Side-chain swaps in a nanobody against a putative Bacteroidota endonuclease

The target is a putative endonuclease from Bacteroidota. The site is a stretch of β-strand and the helices near it, where hydrophobic and charged side chains lie close together.

Target sequence: MYFAYILFSPERNKYYIGSCQDIEDRIRKHNTNHNGFTGKTGDWVLKWKEQHLDKASALKREKQIKNWKSRIMIEKLIRA

Starting nanobody (VHH): DVQLVESGGGLVNPGGSLRLSCAASGRTVSSYATGWFRQAPGKEREFVVAIFESGGTNDAVSLEGRFTISRDNAKNTVYLQINSLRPEDTAVYYCASLSKGRGAFIGYPEYYDYWGQGTLVTVSS

Co-folded model of the target and the binder:
């Protein structure tokens, strides 16, 4: 089972789009995997997820959402 | 033992405002994130807004900022201010306490381990 997902960082006021197999592990890595001396700890919150049967489908969805390049479209998807 | 007790629900007119309270015991609201959810008749439980132990907040995008969360650490109480009430806001409102270390999942009810019994808000049509 795979996921396409959207995270939001309140501090950065930014969305992040990704895909993965283990969503809890991936989000934990996003919130702990920072550039060493930047000192920033991630505050990423899961806003949306979608289940996919295989990796290719999840990746295709991730690329589709990234290609919108539109915060309005991202927020419309999260609302739905 | 952790208990959450919601209060402040009632009947209001469209366009009105209401303040709900969530009195907590067994956990401090400054040490565990608290979320508000609602469930309208015949619908699934829906995330509204939450406050992290840090004091930061996260709200549902669909509610467009009409719902404001705050807390009073001295009273161990979390508040939900609901403004510009609409008939579709009619629901039972629940507060819930998030499992430790699960802040990234604050909008997902399955990550909350304690729930209040709810308080009914009815917005007249």
């Amino acid at each position: 089972m795979y996921f396409a997902y959207i995270l939001f960082s309140p501090e950065r006021n930014k969305y992040y789009i990704g895909s993965c197999q283990d969503i809890e592990d991936r989000i934990r890595k996003h919130n702990t995997n920072h550039n060493g001396f930047t000192g920033k700890t991630g505050d990423w919150v899961l806003k949306w997820k979608e289940q996919h049967l295989d990796k290719a489908s999840a990746l295709k969805r991730e690329k589709q959402i990234k290609n919108w390049k539109s915060r309005i479209m991202i927020e419309k998807l999260i609302r739905a | 033992d952790v208990q959450l007790v919601e209060s402040g629900g009632g009947l209001v007119n469209p366009g009105g405002s209401l303040r709900l309270s969530c009195a907590a015991s067994g956990r401090t609201v400054s040490s565990y994130a608290t979320g508000w959810f609602r469930q309208a008749p015949g619908k699934e439980r829906e995330f509204v807004v939450a406050i992290f132990e840090s004091g930061g907040t996260n709200d549902a995008v669909s509610l467009e900022g009409r719902f404001t969360i705050s807390r009073d650490n001295a009273k161990n109480t979390v508040y939900l201010q609901i403004n510009s009430l609409r008939p579709e806001d009619t629901a039972v409102y629940y507060c819930a306490s998030l499992s430790k270390g699960r802040g990234a999942f604050i909008g997902y009810p399955e990550y909350y381990d304690y729930w209040g019994q709810g308080t009914l808000v009815t917005v007249s049509s």

All structures and outcomes here come from a computer model's assessment of the interface, and none is measured. Numbering runs sequentially along each chain, without an antibody scheme.

In the starting model, the binder's CDR3 loop covers target E24 and I27 on a helix and L46 and K49 on the strand. CDR2 meets target K47, while framework residues V61 and S62 rest against the helix bearing target R79. Each candidate is made from the reference, the best design so far, and compared with it. Swaps always name binder residues.

1. F52Y/R102G changes a CDR2 ring that grazes target V45 and a CDR3 arginine that forms a salt bridge with target E24. The pair is predicted to destabilize the complex. No reliable pose emerges. Losing the charge pair and loosening the loop could both matter, as could the added hydroxyl.

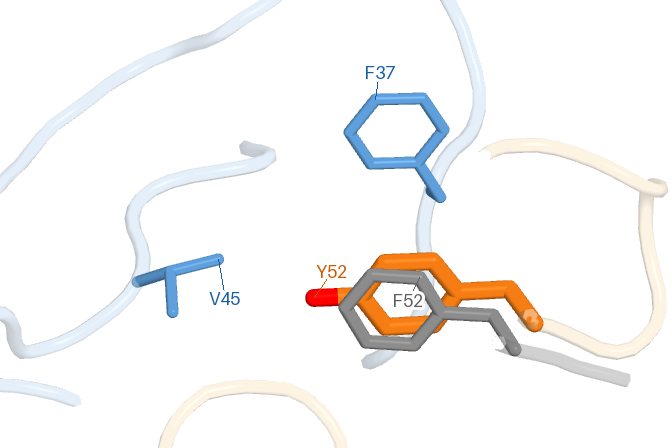
F52Y near target F37 and V45, with the old side chain gray, the new one orange and target residues blue. Each close-up shows one of several predicted models, with close polar atoms joined by dashes; the description keeps to bonds found in a majority of the models.

2. R102N/Y111N replaces both CDR3 partners of target E24: the arginine, and a tyrosine that lies against the glutamate and hydrogen-bonds to it. This is predicted to be very harmful. The model cannot place the binder with confidence, and asparagine may be too short to keep either contact.

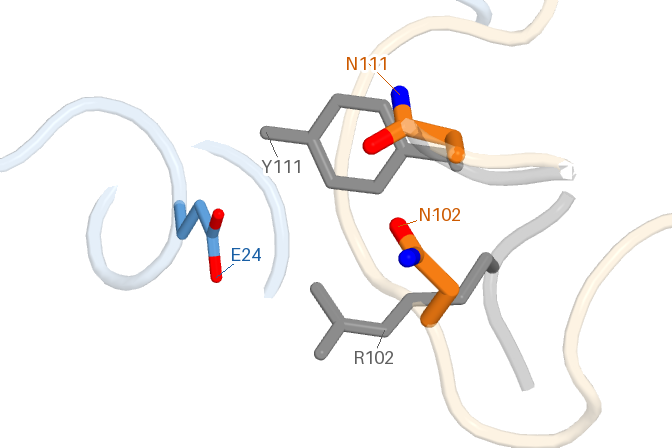
R102N/Y111N overlaid on the reference pose beside target E24.

3. G103K/Y108L/Y111R alters CDR3, where G103 brushes target V45, Y108 rests on target L46 and K49, and Y111 holds target E24. Strong destabilization is predicted. The new contacts are uncertain, but removing two aromatic rings plausibly costs much of the loop's packing surface.

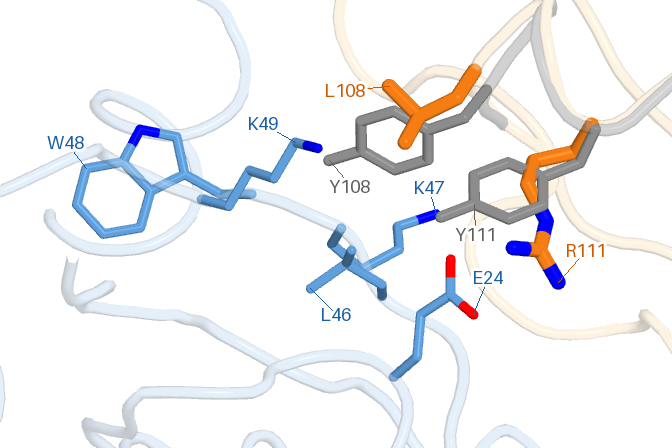
Y108L/Y111R on the reference pose, with target E24 and L46 through K49.

4. R102G/Y108V exchanges the arginine paired with target E24 and the ring lying over target L46 and K49. The candidate is predicted to destabilize the complex severely. It has no dependable pose, perhaps because CDR3 gives up contacts on helix and strand at once.

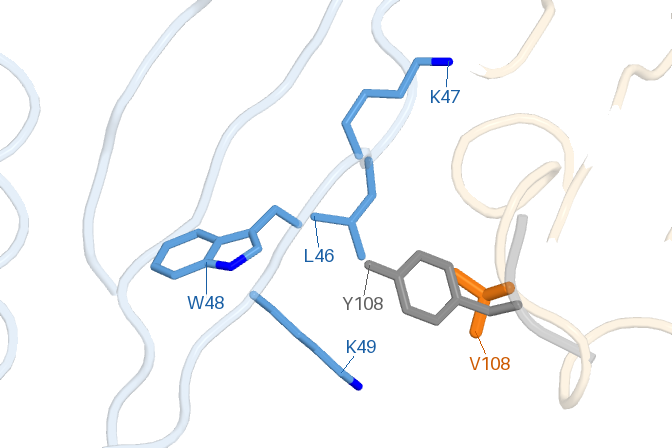
Y108V beside target L46, K47, W48 and K49.

5. N58Y/Y108L/Y111D changes N58 in CDR2, which hydrogen-bonds to target K47, along with the tyrosines on target L46, K49 and E24. The swaps are predicted to be highly harmful, and the pose is unresolved. An aspartate at 111 could repel target E24, though its share cannot be separated.

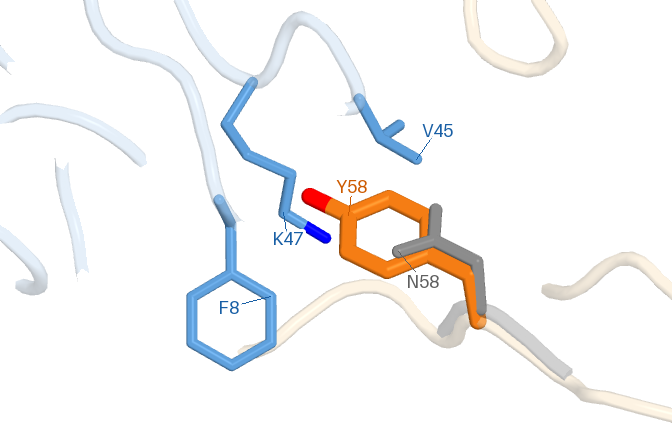
N58Y placed on the reference pose among target F8, V45 and K47.

6. A104I/E110T acts on CDR3, where A104 makes a backbone-to-backbone hydrogen bond with target L46 and E110 just reaches target K49. A large loss of stability is predicted, with no trustworthy pose. Backbone pairing needs a close approach, which a bulkier side chain at 104 may obstruct.

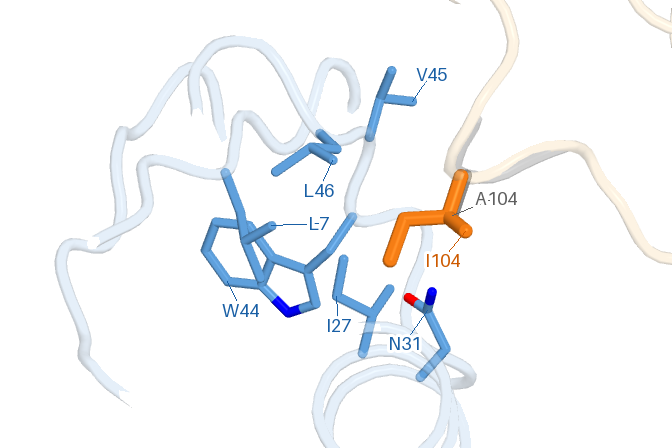
A104I on the reference pose, near target I27, N31, W44 and L46.

7. F105S/Y108T/E110R replaces the CDR3 phenylalanine seated against target E24, I27 and L46, the tyrosine on target L46 and K49, and the glutamate skimming that lysine. Together they are predicted to be very harmful. No pose stands out. Small polar side chains probably cover the hydrophobic patch poorly, and R110 may bring like charges together.

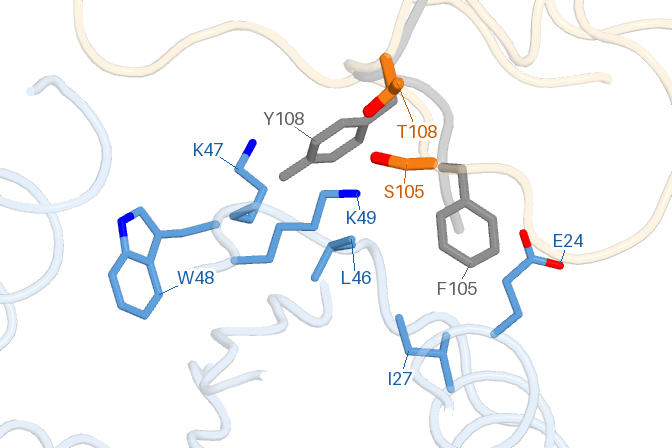
F105S/Y108T superposed on the reference pose, with target E24, I27, L46 and K49.

8. A104I/Y108E changes the alanine paired with the backbone of target L46 and the tyrosine covering target L46 and K49. The combination is predicted to destabilize the complex greatly. Placement is uncertain, and any attraction of glutamate to the lysine seems unable to offset the lost ring, crowding at 104, or both.

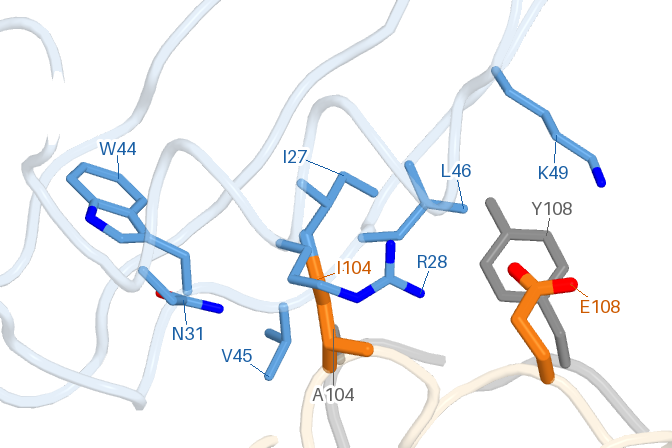
A104I/Y108E with target I27, N31, W44, L46 and K49.

9. N58D/K100E/R102S swaps the partners of target K47 and E24, plus K100, a CDR3 residue without a lasting target contact. The predicted effect is strongly harmful. The model offers no firm geometry. Each swap makes the binder more negative, which may suit the area around target E24 badly.

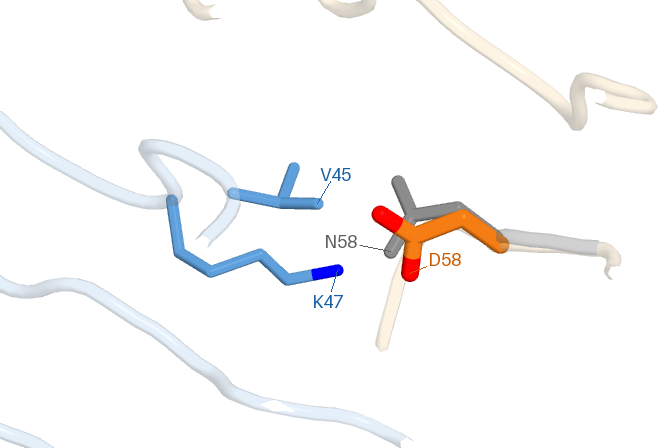
N58D overlaid on the reference pose next to target V45 and K47.

10. Y108F/Y111D trims the hydroxyl from the ring on target L46 and K49 and replaces the tyrosine on target E24 with an acid. The complex is predicted to be much less stable, and no clear pose forms. Y111D is the more drastic change and the likelier cause, but it is not tested alone.

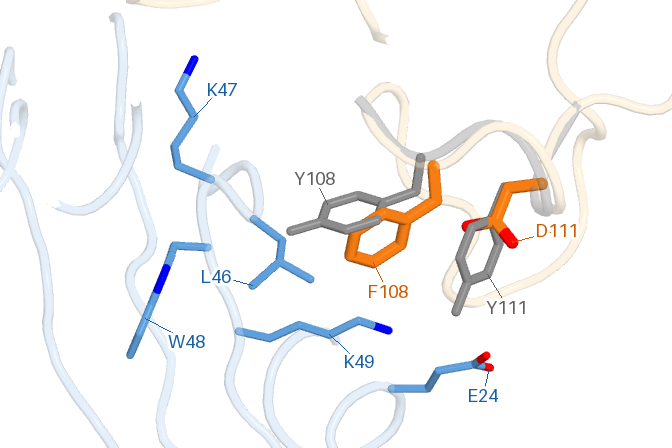
Y108F/Y111D on the reference pose, facing target E24 and L46 through K49.

11. D59E/Y108S/Y111L lengthens the CDR2 residue that has a backbone hydrogen bond with target K47 and swaps the tyrosines on target L46, K49 and E24. This set is predicted to be very harmful. Contacts cannot be assigned. Since glutamate could keep a backbone bond, suspicion falls mainly on the missing rings.

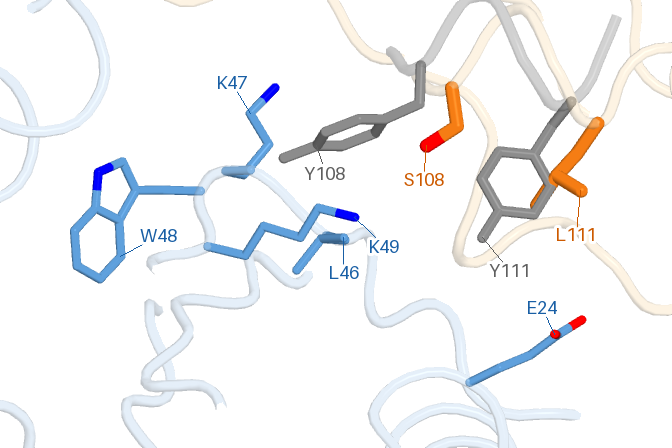
Y108S/Y111L near target E24, L46 and K49.

12. G103Q/Y108L adds a side chain where glycine brushes target V45 and makes the residue over target L46 and K49 aliphatic. It is predicted to destabilize the complex, again without a reliable pose. The penalty is smaller than in candidates 3 and 5, which also carry Y108L, hinting that keeping Y111 helps.

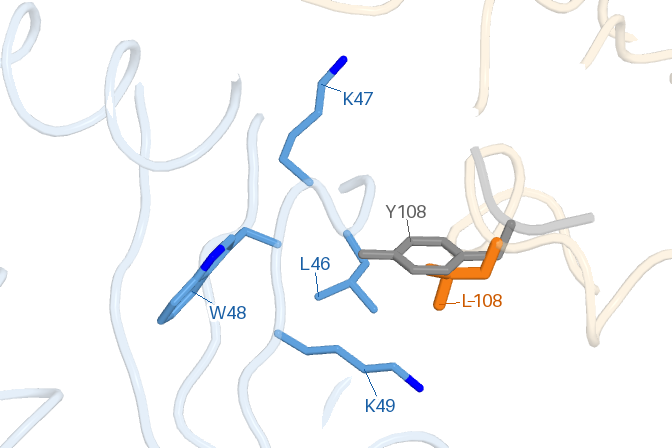
Y108L beside target residues L46 through K49.

13. N58V/K100S replaces the asparagine bonded to target K47 and the lysine that has no steady partner. The swaps are predicted to be harmless but bring no gain, so the starting design remains the reference. V58 only grazes target K47, and S100 makes no lasting contact. The N58 hydrogen bond and the K100 charge both appear dispensable.

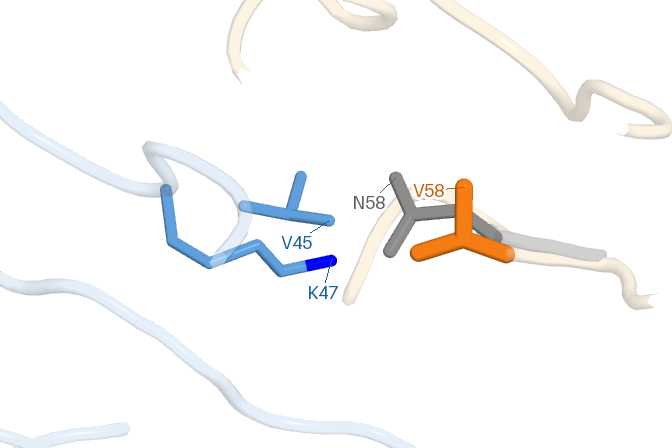
N58V with target V45 and K47.

14. G103H/F105W enlarges the glycine near target V45 and the ring on target E24, I27 and L46. The pair is predicted to stabilize the complex and becomes the reference. H103 lies against target N31 and D43, hydrogen-bonding to N31 and the backbone of G42. W105 keeps the old contacts and also reaches target I23. The binder's R102 loses its salt bridge, apparently outweighed by wider packing and new polar bonds, though neither swap can be credited alone.

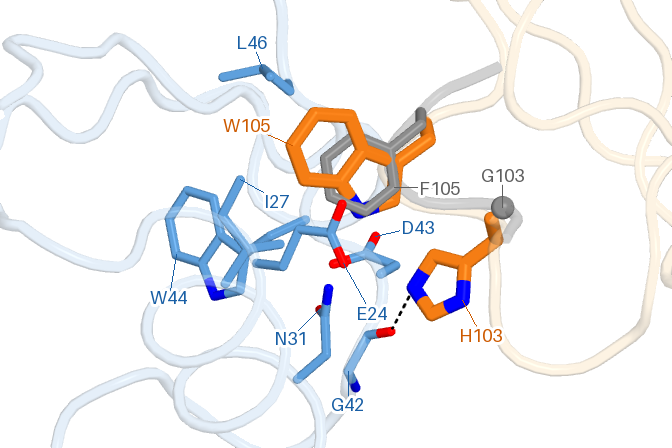
G103H/F105W among target E24, I27, N31, G42, D43 and L46.

15. S31T/N58I/I106A changes a CDR1 serine with no steady contact, the asparagine bonded to target K47, and a CDR3 isoleucine that skims target V45. The trio is predicted to be helpful and is carried forward with G103H/F105W as the new reference. I58 nestles against target F8 and V45, while T31 and A106 have no stable partners. Elsewhere, binder F52 settles onto target V45, binder V61 meets target E75, and the R102 salt bridge returns. Hydrophobic packing at 58 is an appealing explanation, but the other swaps may help the loops settle.

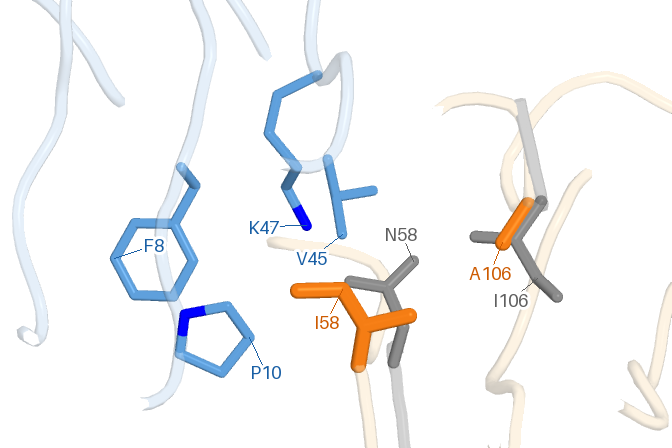
N58I/I106A near target F8, P10, V45 and K47.

16. T57S/H103Y alters a CDR2 threonine in light contact with target P10 and the histidine at target N31, G42 and D43. Compared with the new reference, this is predicted to be harmful. S57 still brushes P10, and Y103 keeps the histidine's packing and backbone bond while also leaning on target T41 and G42. These contacts do not explain the decline.

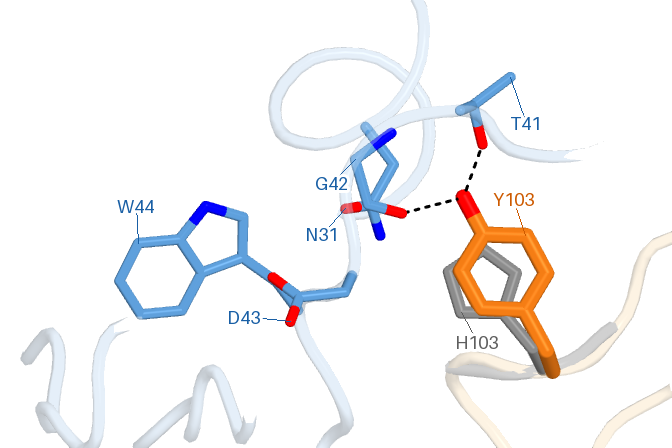
H103Y with target N31 and T41 through W44.

17. T57S/I58R/H103Y repeats those swaps, near target P10 and N31, and puts arginine in place of the isoleucine on target F8 and V45. The candidate is predicted to destabilize the complex sharply. The binder adopts a different pose: S57 pairs backbones with target Q51, R58 loosely contacts target W48 through E50 and the region around I78, and Y103 grazes target R61. The comparison with candidate 16 points to I58R, probably because a long, charged side chain fits the hydrophobic patch badly.

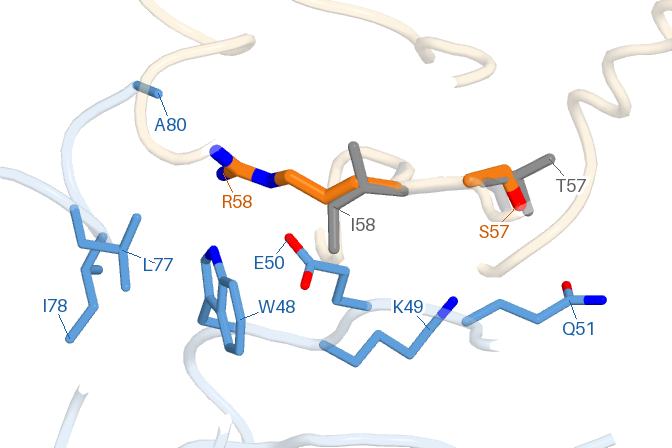
T57S/I58R with the old binder laid onto the new pose, near target W48 through Q51, L77, I78 and A80.

18. F52T/Y108F removes the ring on target V45 and the hydroxyl of the tyrosine on target L46 and K49. The prediction is a less stable complex. F108 keeps its packing, but T52 has no steady contact. Binder I58 slips off target F8 and binder H103 loses its packing with target N31 and D43, although binder S62 gains target R79. The ring at 52 may help seat the loops, but a role for the hydroxyl is not excluded.

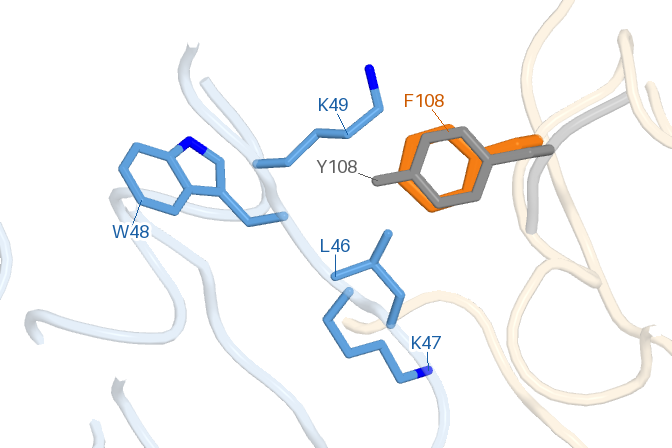
Y108F against target L46 through K49.

19. H103A/A104Y shrinks the histidine at target N31, G42 and D43 and enlarges the alanine paired with target L46. The swaps are predicted to be very harmful, and the model settles on no convincing pose. Alanine cannot supply the histidine's side-chain contacts, and tyrosine at 104, like isoleucine earlier, may crowd the backbone pairing.

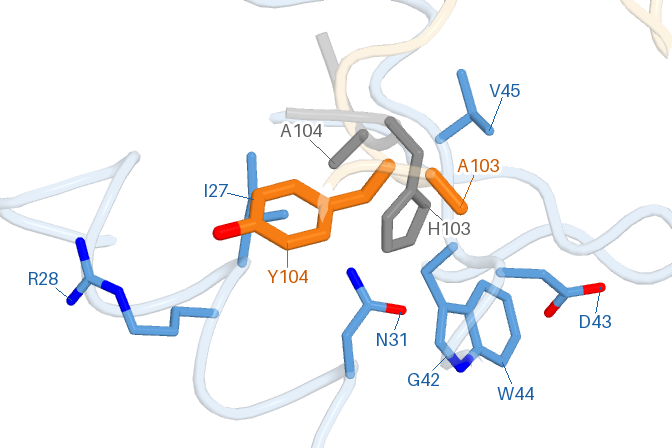
H103A/A104Y with target I27, N31, G42, D43 and W44.

The best design overall is candidate 15, carrying S31T/N58I/G103H/F105W/I106A. It is predicted to form a far more stable complex than the starting nanobody, with moderate confidence in the modelled interface.

Final sequence: DVQLVESGGGLVNPGGSLRLSCAASGRTVSTYATGWFRQAPGKEREFVVAIFESGGTIDAVSLEGRFTISRDNAKNTVYLQINSLRPEDTAVYYCASLSKGRHAWAGYPEYYDYWGQGTLVTVSS

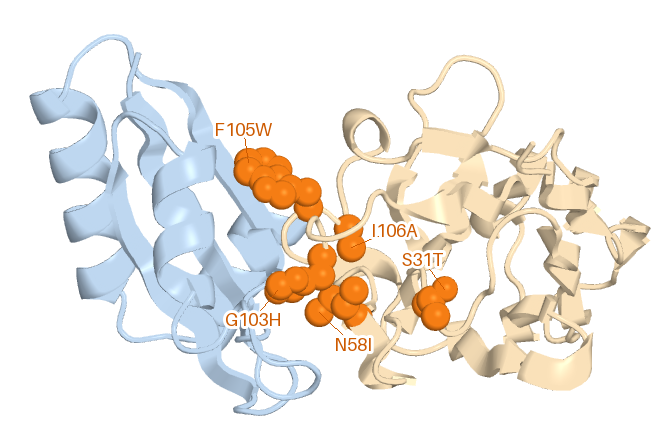
The whole final complex, with the target pale blue, the binder pale orange and side chains that differ from the start as orange spheres.

For this target, the predictions favor a binder that holds the strand through backbone hydrogen bonds, from binder A104 to target L46 and binder D59 to target K47, and surrounds it with rings. In CDR3 these are tryptophan at 105 over target I23, E24, I27 and L46, tyrosine at 108 over target L46 and K49, and histidine at 103 by target N31, G42 and D43. Target E24 is best served by binder Y111 and R102 together. In CDR2, hydrophobic F52 and I58 cover target V45, with I58 also reaching target F8, while framework V61 rests on target E75, I78 and R79.

The predictions disfavor bulk at binder position 104, arginine at 58, and combinations that remove R102 or the rings at 52, 105, 108 or 111. Because every candidate combines swaps, these preferences for single positions remain inferences.